# A helical minibinder against RelE

The target is the addiction module toxin RelE from Cyclobacteriaceae. The site spans two helices and a neighbouring strand, with a hydrophobic patch bordered by charged side chains. Structures are computed, and every statement about binding comes from a prediction of the interface, not an experiment.

Target sequence: MKVNVQLSKEAENDVLESFRWYESAKKGLGDEFLERLDFALNVIGENPVAYSFRYKKLVRAYPMNQFPFLILYIVKEGFVDVISIFHTSQNPKVWKKRI

Starting binder, 87 residues: MRRLSRAERRRRRRARRAERRLRRRLVQLIPEGDYGEFVEEVRREYGDELPSRLARLLSQPRPRSPMERLRAFAAILREIERVLREQ

Predicted structure:
Amino acid sequence: MKVNVQLSKEAENDVLESFRWYESAKKGLGDEFLERLDFALNVIGENPVAYSFRYKKLVRAYPMNQFPFLILYIVKEGFVDVISIFHTSQNPKVWKKRI
Amino acid sequence: MRRLSRAERRRRRRARRAERRLRRRLVQLIPEGDYGEFVEEVRREYGDELPSRLARLLSQPRPRSPMERLRAFAAILREIERVLREQ
């Protein structure tokens, strides 16, 4: 049974910012990023608790394939709240302030 | 990839700043935003061709899933960059 996965406004902005960066680097690479994100969100929705906590037994992390990003999310009642699409070279404070 | 002139680099930087501002505005309209005002804001700042393309994209049924919404917004941002780069 698949759990509904939602992205916060900040996480949606993270996605679009990353999309634009990859598209500026190579035409079509942003689309590949979105395909990997789509795959990842489906996997998370199928079993939200399968992935380890990254922060205080609250925030879980899914490592994206092919791209150096973590999908950071919180399992809530009836849905998954994706709080960040986090590039692993960035300062973790970027998403910790969103909690 | 061909080397860009100084003028082309300046135009690309301006387009990127404009795209970033519009992206943040667009995300704040999710899911129930008034896209009419967004389209008018774009027309006032960037001319009539871009609003026509945006109006067409925004007239489509509202996406029901997060990924459908993100793909729609990505298409809008690609169109914004294309038009601003050609100007």
């Amino acid at each position: 049974m698949k759990v509904n996965v939602q992205l916060s406004k900040e996480a949606e902005n993270d996605v679009l910012e990353s999309f634009r960066w990859y598209e500026s680097a190579k035409k079509g690479l942003g689309d590949e990023f979105l395909e990997r994100l789509d795959f990842a969100l489906n996997v998370i929705g199928e079993n939200p608790v399968a992935y380890s906590f990254r922060y205080k037994k609250l925030v879980r992390a899914y490592p994206m394939n092919q791209f150096p990003f973590l999908i950071l999310y919180i399992v809530k009642e009836g849905f998954v709240d994706v709080i960040s699409i986090f590039h692993t070279s960035q300062n973790p404070k970027v998403w910790k302030k969103r909690i | 990839m061909r080397r860009l002139s100084r003028a082309e680099r300046r135009r690309r930087r301006r387009a990127r700043r404009a795209e970033r501002r519009l992206r943040r505005r667009l995300v704040q309209l999710i899911p129930e935003g008034d896209y009419g005002e967004f389209v008018e804001e774009v027309r006032r700042e960037y001319g009539d061709e871009l609003p026509s393309r945006l109006a067409r994209l925004l007239s489509q049924p509202r996406p029901r899933s997060p990924m459908e919404r993100l793909r729609a917004f990505a298409a809008i941002l690609r169109e914004i960059e294309r038009v601003l780069r050609e100007q």

The binder engages through helices 1 and 4. Its M67, L70, F73, A74 and L77 cover the patch, which includes target V15, L16, F19, L34, L37 and L41. Mutations always refer to the binder, and each variant is compared with the baseline, the best design so far.

## V27I and P51A

The modelled interaction gets much stronger. In helix 1, V27 reaches only target K9, while I27 also meets E12, N13 and L16, suggesting that the extra carbon fills a gap. Binder Q28 gains a hydrogen bond to target K9, and binder L70 reaches target L7. Position 51 makes no lasting contact, so I27 is the likelier cause, though it is not tested alone. Both mutations enter the baseline.

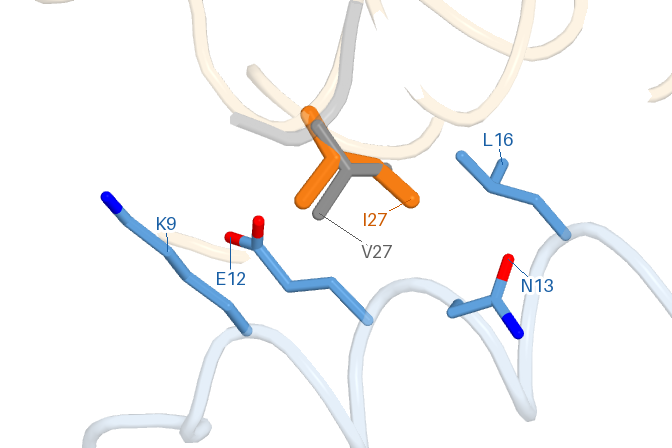
V27I beside target K9, E12, N13 and L16, with the old side chain gray, the new one orange and target residues blue. Dashes in these pictures mark polar contacts in a single prediction; the text follows the consensus of the predictions, so the two can differ.

## L70V and F73W

This pair in helix 4 falls far behind in the prediction. L70 lies against target L7, E12, V15 and L16; the shorter valine keeps only V15 and picks up L34. W73 touches target L16 just as phenylalanine does. Binder I27 also loses target L16, so a smaller side chain beside a bulkier one may unsettle the fit.

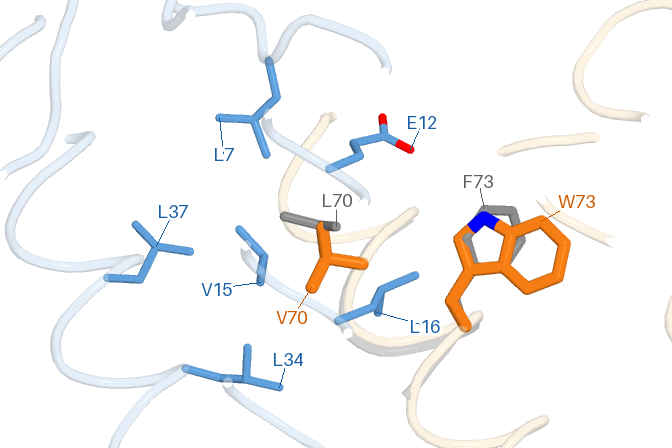
L70V and F73W with target L7, E12, V15, L16, L34 and L37.

## I30L and F73R

The variant is a poorer predicted binder. R73 keeps target L16 and adds a salt bridge to E12, but binder Q28 loses its hydrogen bond to target K9. Loop position 30 stays off the interface. Burying a charge beside a leucine may cost more than the bridge returns.

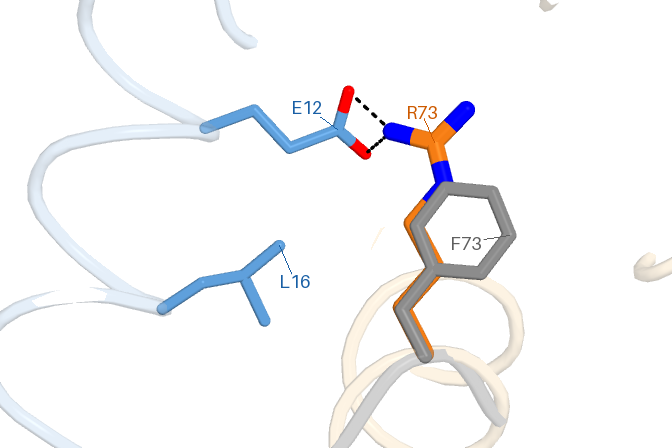
F73R with target E12 and L16.

## P66Y and M67A

These mutations are predicted to impair binding severely, and the binder can no longer be placed reliably. P66 only grazes target V5 and L7, whereas M67 nestles among L34, L37, D38 and L41. Alanine could leave that pocket empty, while tyrosine could crowd the strand.

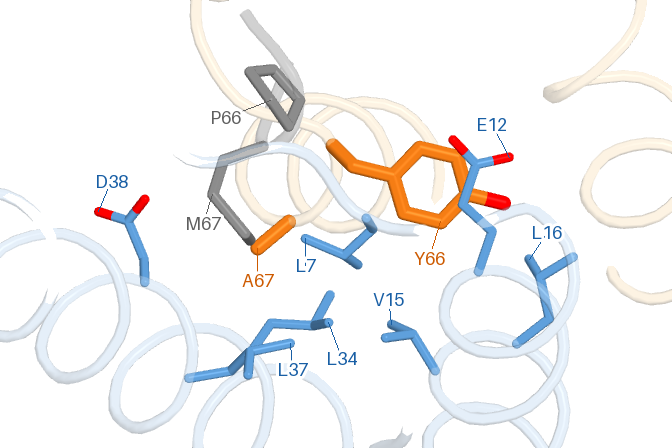
M67A and P66Y with target L7, E12, V15, L16, L34, L37 and D38.

## F73M and I80V

The variant ranks higher, and both mutations are kept. M73 touches target L16 as F73 does, and position 80 has no persistent contact. Binder R78 gains target F19, while binder L77 loses target R20. A flexible methionine may let helix 4 settle better, but the contacts offer no clear explanation.

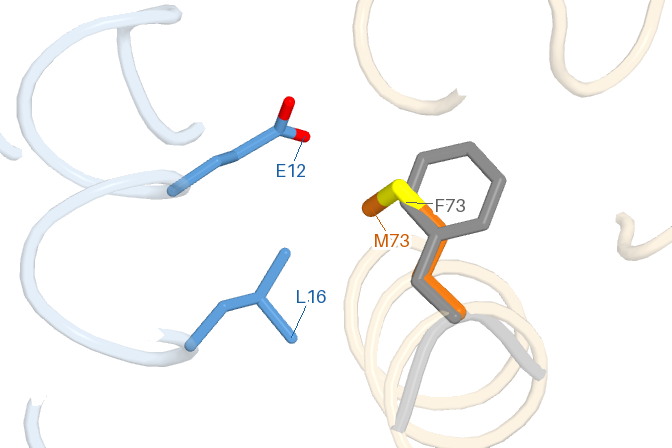
F73M with target E12 and L16.

## E19Y and E81L

Predicted binding is essentially unchanged, so the baseline stays. Y19 retains the contact that E19 makes with target R20, adds L16 and hydrogen-bonds to the L16 backbone. L81 only brushes target R20, which E81 rests against. A gain and a loss may cancel.

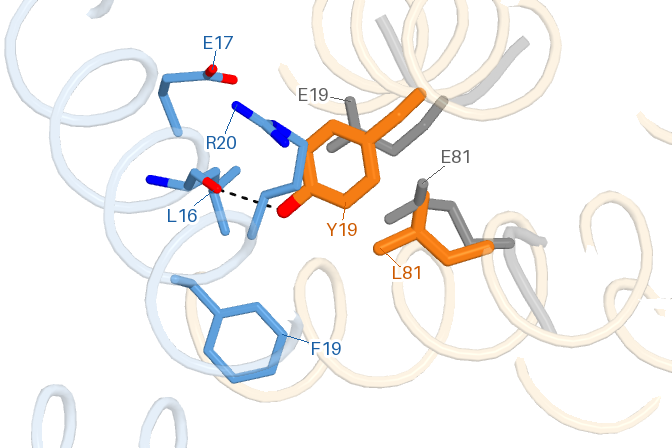
E19Y and E81L with target L16, E17, F19 and R20.

## I27A and A74S

The modelled interaction gets much weaker, and the binder shifts. A27 loses the isoleucine's hold on target K9, E12, N13 and L16, probably because it is too short. S74 still meets target F19, but brings a polar hydroxyl to an aromatic surface.

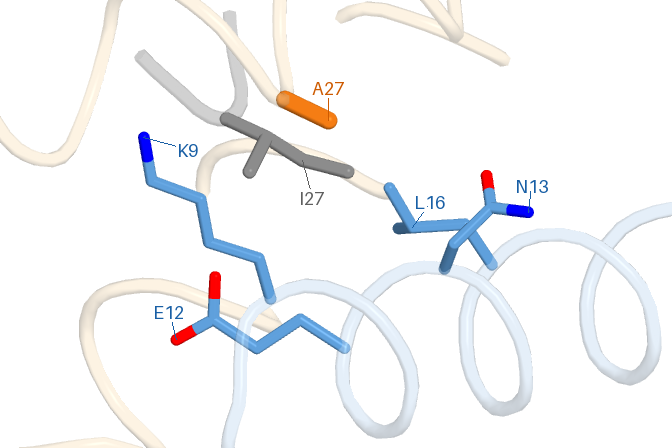
I27A with target K9, E12, N13 and L16.

## E19S, L70V, L77M and E81I

This set ranks far lower. S19 and I81 both let go of target R20, and M77 trades target L16 for R20. V70 keeps target E12 and V15 but loses L7 and L16, as in the earlier valine variant. Reduced cover of L16 and the removal of acids near R20 may both contribute.

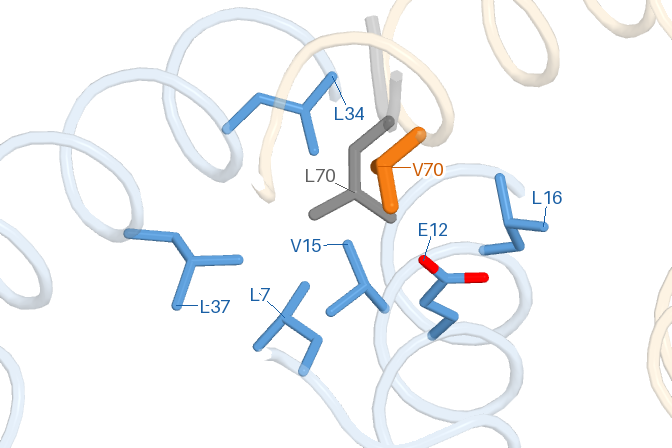
L70V with target L7, E12, V15, L16, L34 and L37.

## R25I, I27A, G36N and M67F

The result is a much poorer predicted binder, with no dependable placement. Positions 25 and 36 lie off the baseline interface. Suspicion therefore falls on shortening I27 and on putting a rigid ring where M67 fits between target L34, L37, D38 and L41.

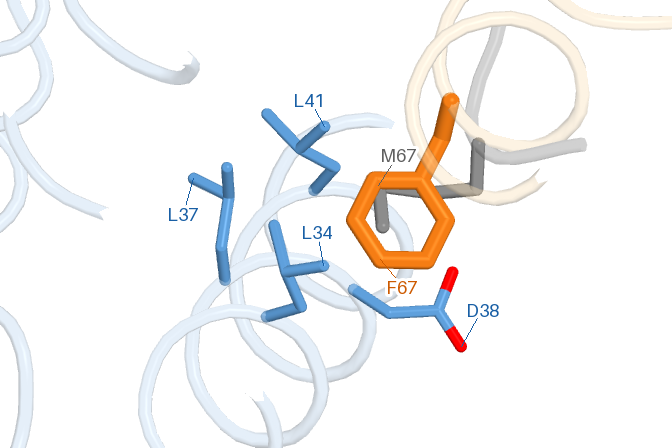
M67F with target L34, L37, D38 and L41.

## E19A, E40R, R69V and A74S

The variant comes out far behind in the prediction, and its position on the target is uncertain. Valine cannot make R69's salt bridge with target E12, alanine removes an acid beside target R20, and serine again alters the contact with target F19. E40 has no regular target partner. The individual costs cannot be separated.

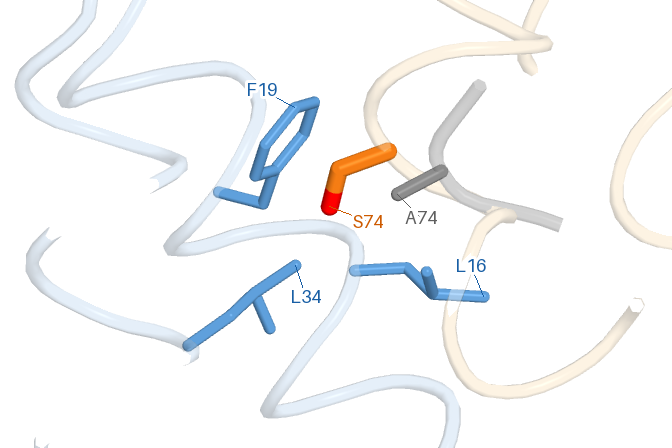
A74S, laid onto the earlier design's pose, with target L16, F19 and L34.

## L77T and E81K

Together these are predicted to impair binding greatly. The small, polar T77 loses the leucine's contact with target L16. K81 leaves target R20 and just skims E23 and S24, plausibly because like charges repel.

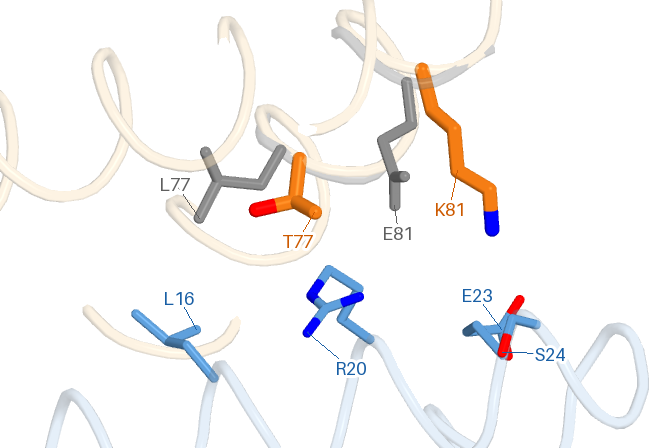
E81K and L77T with target L16, R20, E23 and S24.

## E19Y, R23A, Q28E and E86R

The modelled interaction gets stronger, and all four mutations join the baseline. Y19 again lies against target L16 and R20 and hydrogen-bonds to the L16 backbone, this time with binder E81 intact. E28 turns a glancing contact with target K9 into a salt bridge.

A23 gives up the arginine's hydrogen bond to target N13 and its contact with E17, but binder R20 now forms a salt bridge with E17. Position 86 stays clear of the target. Better charge pairing and the tyrosine plausibly outweigh the losses, though no mutation is isolated.

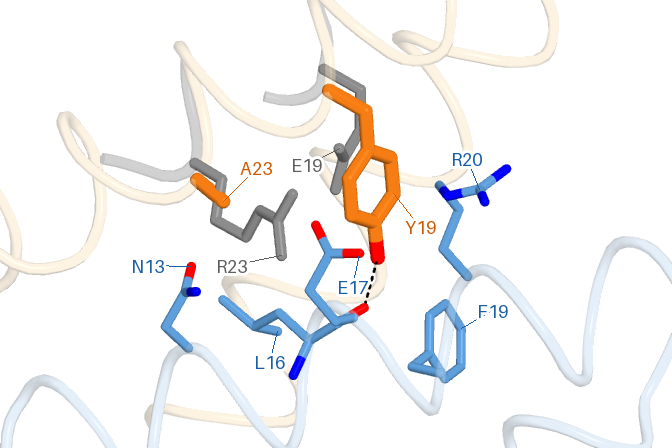
E19Y and R23A with target N13, L16, E17, F19 and R20.

## E28D, R69I, A74M and E81R

This combination ranks far lower and yields no trustworthy binding arrangement. It removes the salt bridges from binder R69 to target E12 and from binder E81 to target R20, and shortens the acid facing target K9. Methionine may also be too large for the space beside target F19.

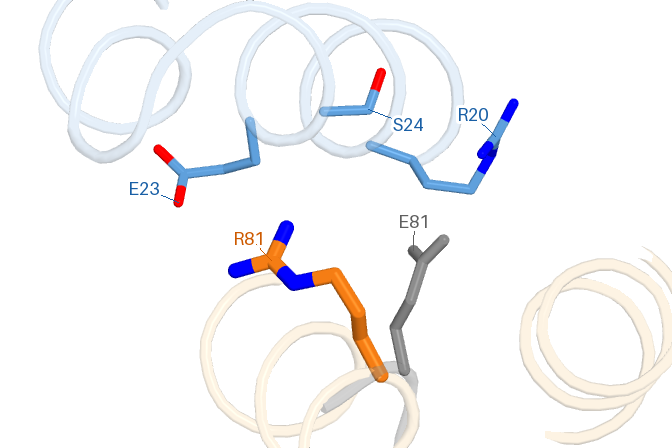
E81R, laid onto the earlier design's pose, with target R20, E23 and S24.

## M67L, L70T, A74V and L77F

Predicted binding weakens sharply, leaving the binder's placement unresolved. In the baseline, these positions cover the target from L41 and L34 across V15 to F19 and L16. The replacements are mostly hydrophobic too, which suggests that shape matters as well as greasiness.

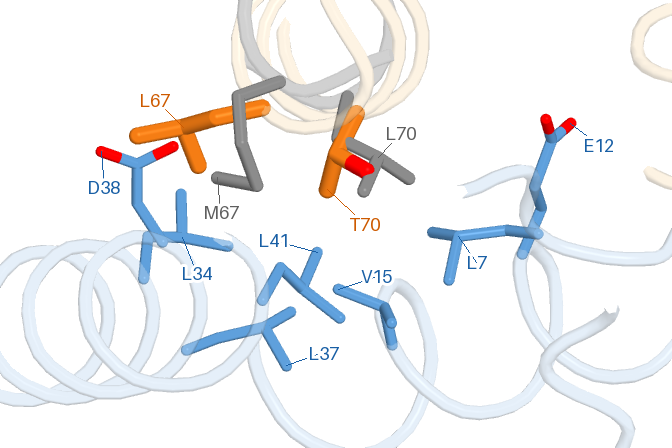
M67L and L70T with target L7, E12, V15, L34, L37, D38 and L41.

## Y19E and M67Y

The variant is a far poorer predicted binder. E19 keeps target R20 but loses L16 and the backbone hydrogen bond. Y67 retains target L34 and D38 but misses L37 and L41, so the ring apparently cannot enter as deeply as methionine. Binder R20 also loses its salt bridge to target E17.

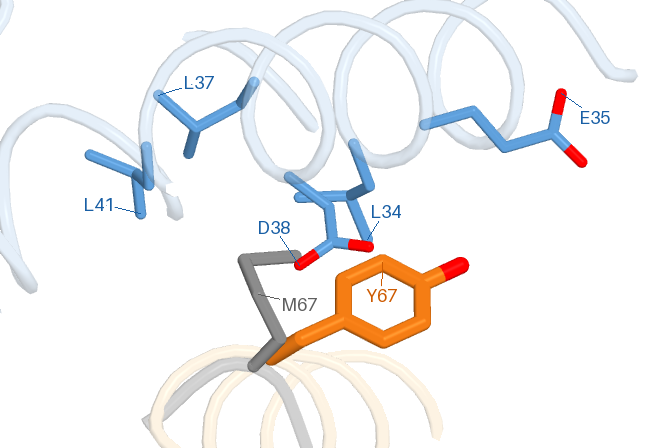
M67Y with target L34, E35, L37, D38 and L41.

## M67Y and A74S

The pair comes out far behind in the prediction, without a reliable docked position. Y19 is present this time, adding to the suspicion that tyrosine fits poorly in M67's pocket by target L37 and L41. However, serine facing target F19 also appears only in variants that rank far lower.

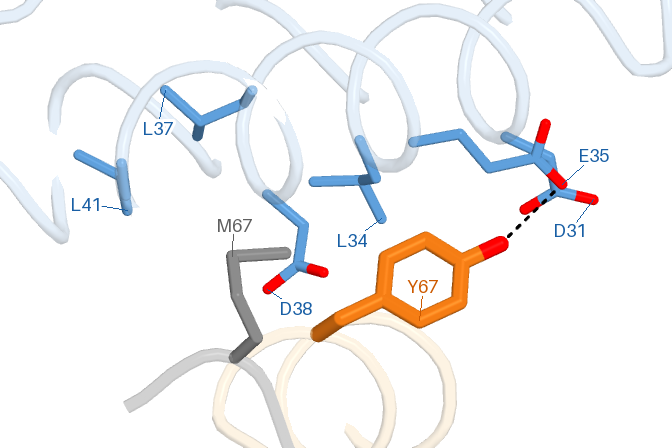
M67Y with target D31, L34, E35, L37, D38 and L41.

## The final design and what the target favors

The best design carries E19Y, R23A, V27I, Q28E, P51A, F73M, I80V and E86R. It ranks far higher than the start, with a confidently predicted interface.

Final sequence: MRRLSRAERRRRRRARRAYRRLARRLIELIPEGDYGEFVEEVRREYGDELASRLARLLSQPRPRSPMERLRAMAAILREVERVLRRQ

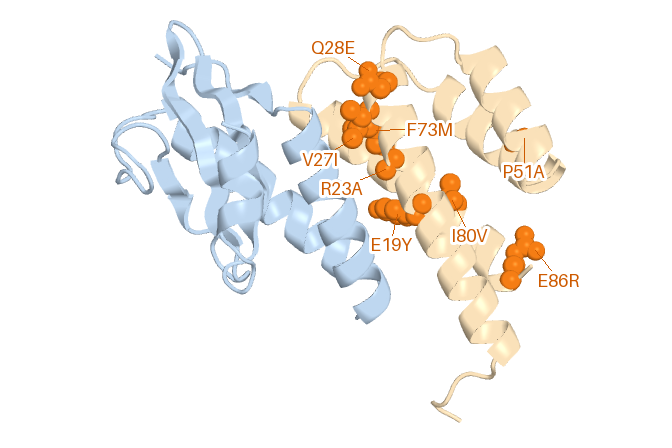
The final complex, with the target pale blue, the binder pale orange and side chains that differ from the start as orange spheres.

The predictions favor a closely fitted hydrophobic core. Helix 4 supplies flexible M67 for the pocket at target L34, L37 and L41, L70 for target L7 and V15, small A74 against target F19, and M73 and L77 over target L16. From helix 1, I27 and Y19 also close around target L16.

Around that core, the predictions favor complementary charges: binder E28 with target K9, R69 with E12, R20 with E17, R71 with D38, R78 with E23 and D31, and E81 with R20.

Since mutations come in groups, the cautions are inferences. The predictions argue against replacing M67, especially with a ring, against shortening I27, L70 or L77, against enlarging A74 or making it polar, and against a positive charge at binder position 73 or 81.